Target, a DUF4219 domain-containing protein: MIQPQIPRLTKTNYGNWNIQMKALLGSQDCWDIVVKGYVEPENAAAEAVLTNEEKRALKDARKRDQRTLYYIFQAVDESNFEKIAEATTAKQAWETCKNHSKELRKQKRYVFNHSEPSLRC

Starting design, a 64-residue minibinder: DLEEEIEEDEELIVLLEAFINYVKTVFKKSGSPKAARKKIKELKKALKELKRELAKKKKKLKSQ

The site was mostly helical. Target residues L69, Y70, F73 and F81 formed a hydrophobic stretch bordered by Q66 and Q74, with basic residues at one end (R56, K59, K63, R67) and acidic ones at the other (E78, E82, E86). The binder laid its first helix along this stretch, while its loop and the start of its second helix lay at the acidic end.

All structures and outcomes described here were predicted, and none was measured. Each variant carried substitutions in the binder and was compared with the baseline, the best design up to that point.

## Variant 1: L15->N

Binder L15, in the first helix, rested against target Q66, R67 and Y70. With asparagine in its place, computed binding went down sharply. The variant could not be placed reliably on the target. A shorter, polar side chain probably could not replace leucine's nonpolar packing.

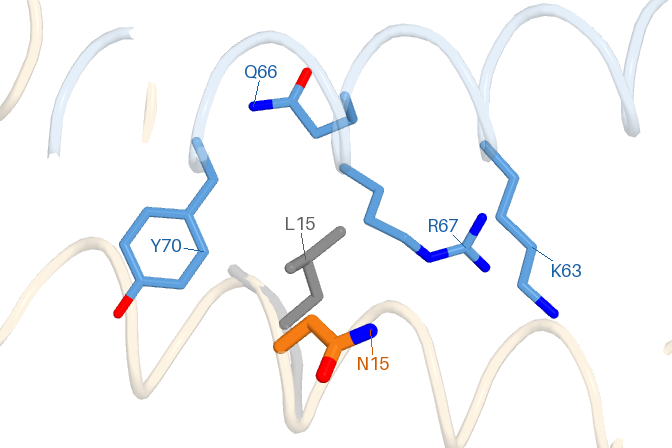
L15->N overlaid on the baseline pose, with the old side chain gray, the new one orange, and target K63, Q66, R67 and Y70 blue. Each close-up shows one of several predicted models, with close polar atoms joined by dashes; the text counts only contacts that most of the models share.

## Variant 2: A35->T and K38->R

In the binder's second helix, A35 touched target F81, and K38 lay against target E86 and formed a salt bridge with it. Computed binding went down for this pair. R38 kept the bridge, T35 met target A85, and the binder shifted, taking its L12 and L15 off target Q66. The branched threonine may have crowded the interface, though this variant alone could not separate the substitutions.

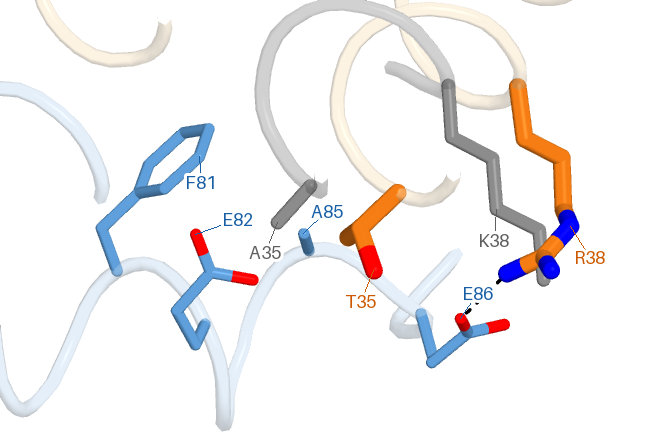
A35->T and K38->R with target F81, E82, A85 and E86.

## Variant 3: K38->R

Here only the lysine paired with target E86 was replaced. Computed binding went up, and K38->R entered the baseline. The salt bridge persisted, and the backbone of binder G31 gained a hydrogen bond to target E78. Arginine's broad charged group may pair better with the glutamate. The result also pointed to A35->T as the cause of the preceding loss.

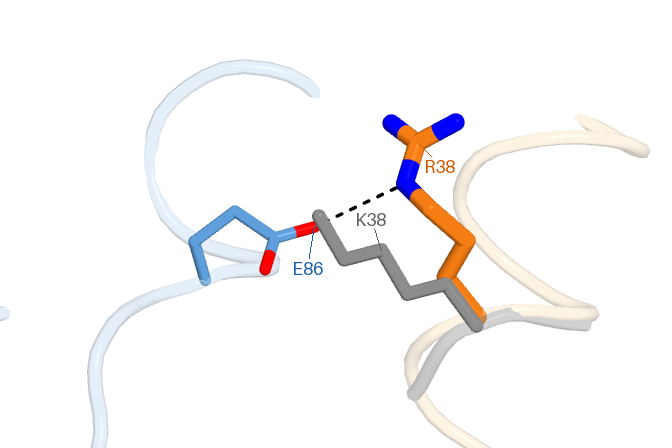
K38->R beside target E86.

## Variant 4: L12->D and E42->K

Binder L12, in the first helix, contacted target Q66, while E42, in the second, only grazed target T88. A large drop in computed binding followed. D12 formed salt bridges with target K63 and R67, K42 remained marginal, and binder F27 and G31 lost contact with target E78. The new bridges apparently did not repay the lost packing, although the charge reversal at position 42 may also have contributed.

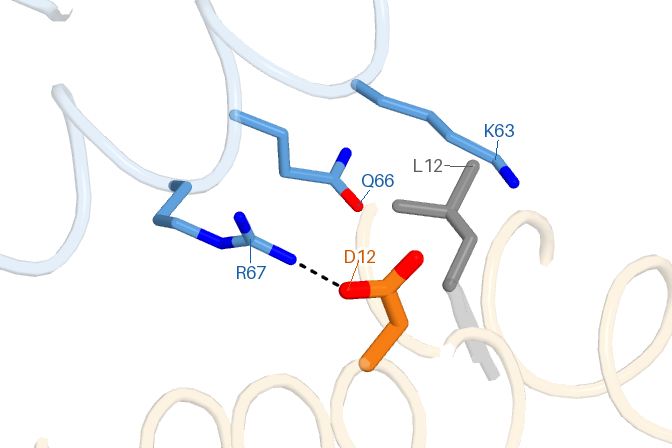
L12->D with target K63, Q66 and R67.

## Variant 5: S30->Y

S30, in the binder's loop, sat against target E78. Tyrosine sent computed binding far down. Y30 still touched E78, but the hydrogen bond from binder G31 disappeared, and binder V23 and S32 came away from target F81. The bulky ring probably kept the loop from settling closely.

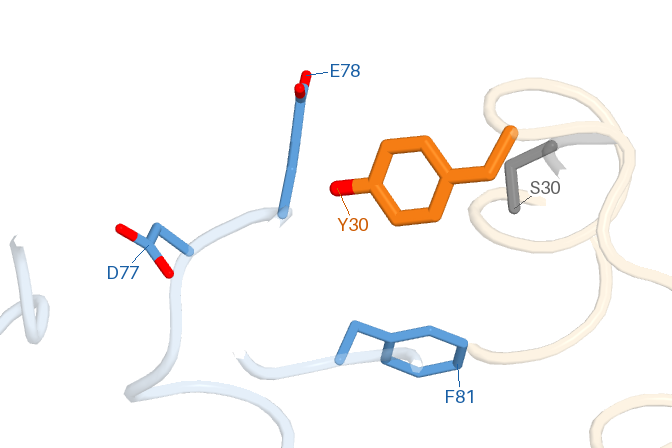
S30->Y near target D77, E78 and F81, with the baseline binder overlaid on the variant's pose.

## Variant 6: S30->P

The same loop serine beside target E78 became proline. Computed binding fell steeply, and no dependable bound arrangement emerged. Proline restricts the backbone and lacks both an amide hydrogen and a hydroxyl, so it may have distorted the turn.

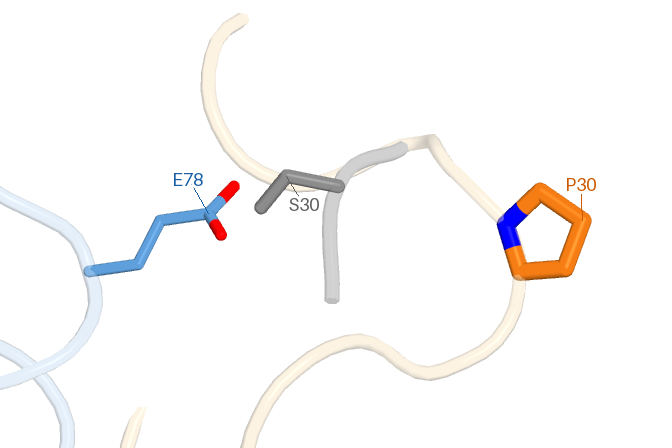
S30->P overlaid on the baseline pose, beside target E78.

## Variant 7: A18->D and A35->I

Binder A18, in the first helix, touched target Y70 and hydrogen-bonded to it through the backbone. In this baseline, binder A35 only brushed target F81, E82 and A85. Together the substitutions brought computed binding down. D18 retained alanine's contacts, whereas I35 pressed on target A85 and E86. The binder moved, and its L12 and L15 left target Q66. The resemblance to variant 2 suggested crowding at position 35, without excluding a cost from D18.

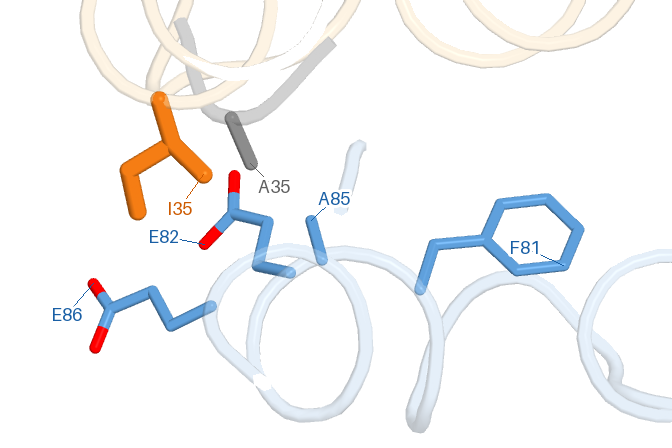
A35->I among target F81, E82, A85 and E86.

## Variant 8: F19->P and F27->G

Both phenylalanines belonged to the binder's first helix, with F19 nestled against target Q66, L69, Y70 and F73, and F27 against target E78 and F81. Computed binding went down by a wide margin, and the binder's placement became uncertain. Losing both rings and introducing residues that destabilize helices were plausible causes, but the effects could not be separated.

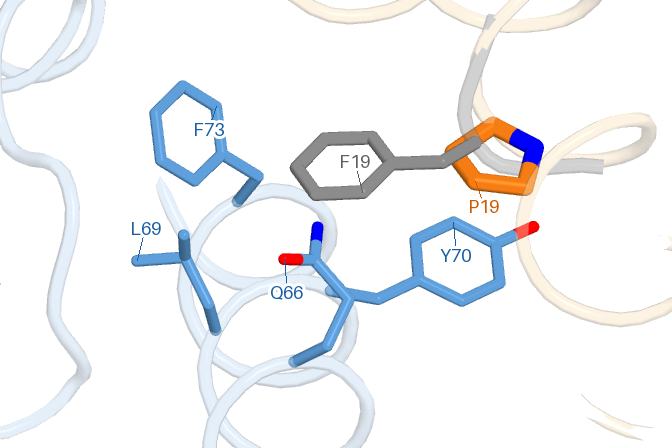
F19->P overlaid on the baseline pose, with target Q66, L69, Y70 and F73.

## Variant 9: R38->E

This substitution reversed the charge of binder R38, the partner of target E86. Computed binding went down. E38 made no lasting contact with the target, consistent with repulsion replacing a salt bridge.

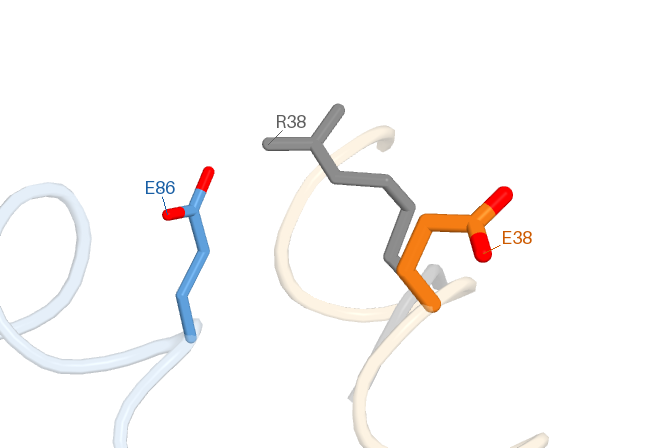
R38->E and target E86.

## Variant 10: L43->V

L43, in the binder's second helix, made only glancing contact with target Q66. Shortening it to valine lowered computed binding greatly. The binder settled differently, with its V43 and L16 on target Y70 and its L15 reaching target Y71 and Q74. Binder L12, L15 and L16 all left target Q66. The original contact hardly explained so large an effect; leucine may have helped hold the binder's helices in register.

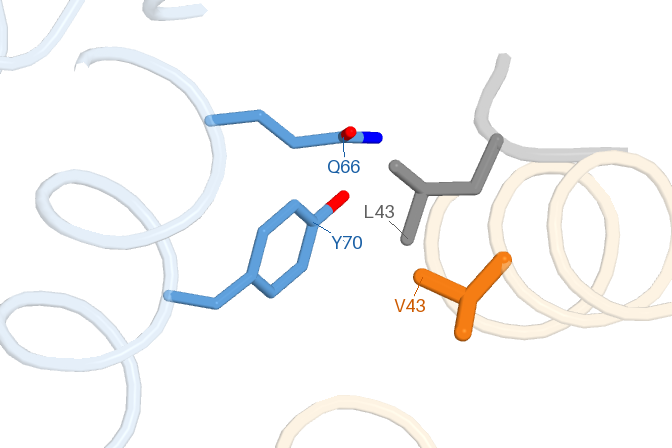
L43->V with target Q66 and Y70.

## Variant 11: K39->Q

From the second helix, binder K39 lay against target F73 and hydrogen-bonded to the backbone of target A87. With glutamine, computed binding dropped sharply. Q39 bonded to the backbones of target A85 and A87 but no longer covered F73. The pose changed, separating binder L12 and L15 from target Q66, and binder Y22 from target Y70. Lysine's long hydrocarbon stem probably mattered alongside its polar tip.

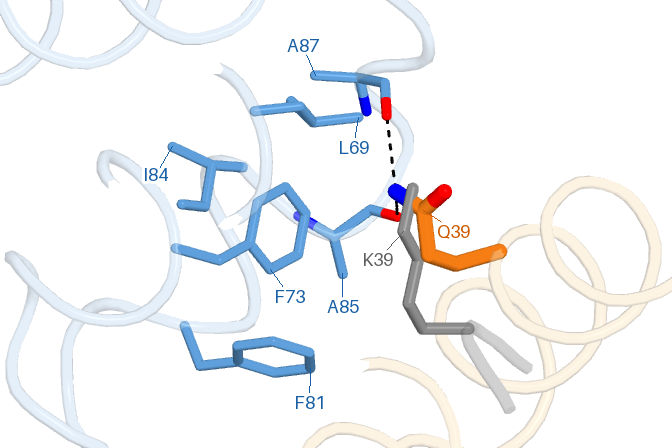
K39->Q with target L69, F73, F81, I84, A85 and A87.

## Variant 12: A35->G and E42->R

Both second-helix residues made only faint contacts, A35 with target F81, E82 and A85, and E42 with target T88. The combination took computed binding down. G35 stayed at the margin and R42 gained a salt bridge to target E86, but binder L12 and F27 lost packing, and binder Y22 lost its hydrogen bond to target Q74. Glycine may have loosened the helix, or the new bridge may have strained the fit.

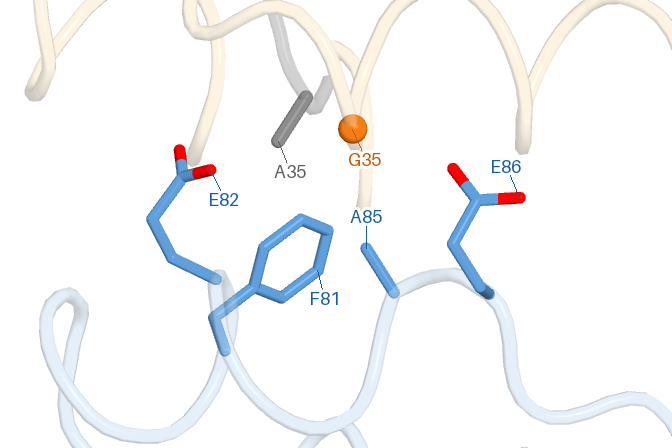
A35->G near target F81, E82, A85 and E86.

## Variant 13: Y22->F and E42->K

Binder Y22, in the first helix, leaned on target Y70 and Q74 and hydrogen-bonded to the Q74 backbone. Binder E42 scarcely reached target T88. Computed binding went down substantially. F22 kept the packing and added target F73 but lacked the hydrogen bond, while K42 stayed peripheral. The missing hydroxyl was a plausible cause. However, E42->K had also accompanied the large loss in variant 4, so neither substitution could be singled out.

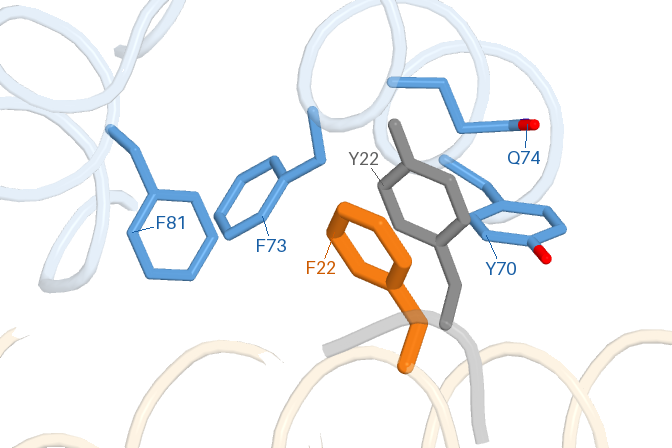
Y22->F with target Y70, F73, Q74 and F81.

## Variant 14: R38->D

Aspartate replaced the binder arginine that bridged to target E86. Computed binding fell far below the baseline. D38 found no stable partner, and the binder shifted, losing the G31 bond to target E78 and the packing of its S32 and A36 on target F81. Aspartate shares glutamate's charge but suits helices less well, which may explain the heavier penalty.

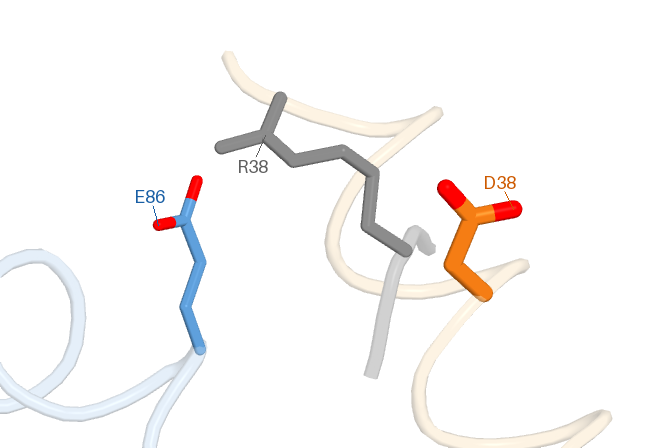
R38->D and target E86.

## Variant 15: F19->Y

This substitution added a hydroxyl to binder F19, the ring surrounded by target Q66, L69, Y70 and F73. Computed binding went down steeply, leaving no trustworthy pose. The pocket probably offered the hydroxyl too little room or no hydrogen-bonding partner.

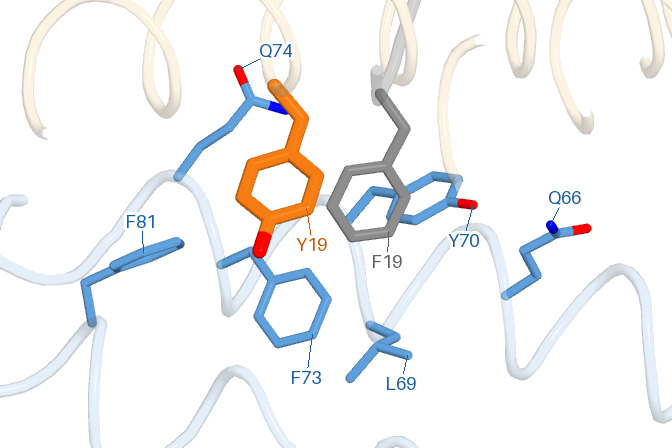
F19->Y overlaid on the baseline pose, with target Q66, L69, Y70, F73, Q74 and F81.

## Variant 16: V14->Q and A18->D

In the binder's first helix, V14 had no persistent target contact, while A18 met target Y70 through packing and a backbone hydrogen bond. Computed binding went up, and both substitutions were kept. Q14 remained free of the target, D18 preserved the Y70 contacts, and binder E8 gained a salt bridge with target R56. Contacts at the substituted positions did not explain the gain, and neither substitution was tested alone. The tolerance of D18 here made A35->I the likelier liability in variant 7.

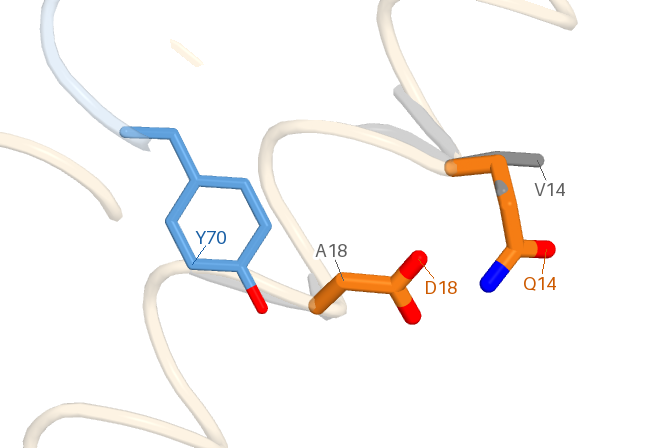
V14->Q and A18->D with target Y70.

## Final design and the target's preferences

The best design overall was variant 16, which combined V14->Q, A18->D and K38->R and was predicted to bind better than the starting design.

Final sequence: DLEEEIEEDEELIQLLEDFINYVKTVFKKSGSPKAARRKIKELKKALKELKRELAKKKKKLKSQ

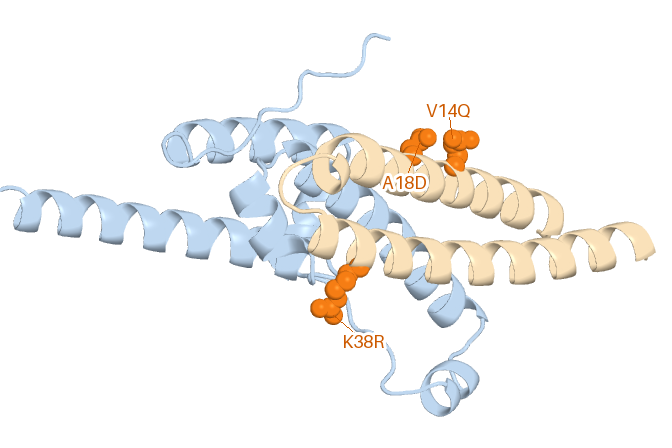
The whole final complex, with the target pale blue, the binder pale orange and the side chains changed by V14->Q, A18->D and K38->R as orange spheres.

The predictions favored a largely nonpolar face on the binder's first helix, centered on leucine at 15 and phenylalanine at 19 against target Y70 and its neighbors. Binder L12 and L16 covered target Q66, and binder V23, F27 and A36 covered target F81. Tyrosine at binder position 22 added a hydrogen bond to target Q74, although positions 12, 22 and 27 were changed only alongside other substitutions.

Around this core, the favored design matched the target's charges, with binder E8, D9 and E11 facing target R56, K59 and K63, and arginine at 38 facing target E86. The predictions also preferred a small serine at binder position 30, lysine at 39, leucine at 43 and probably alanine at 35. They disfavored added polarity at 15 or 19, a bulky ring or proline at 30, branching at 35 and acidic residues at 38. New salt bridges did not raise computed binding in variants that also lost packing along the first helix.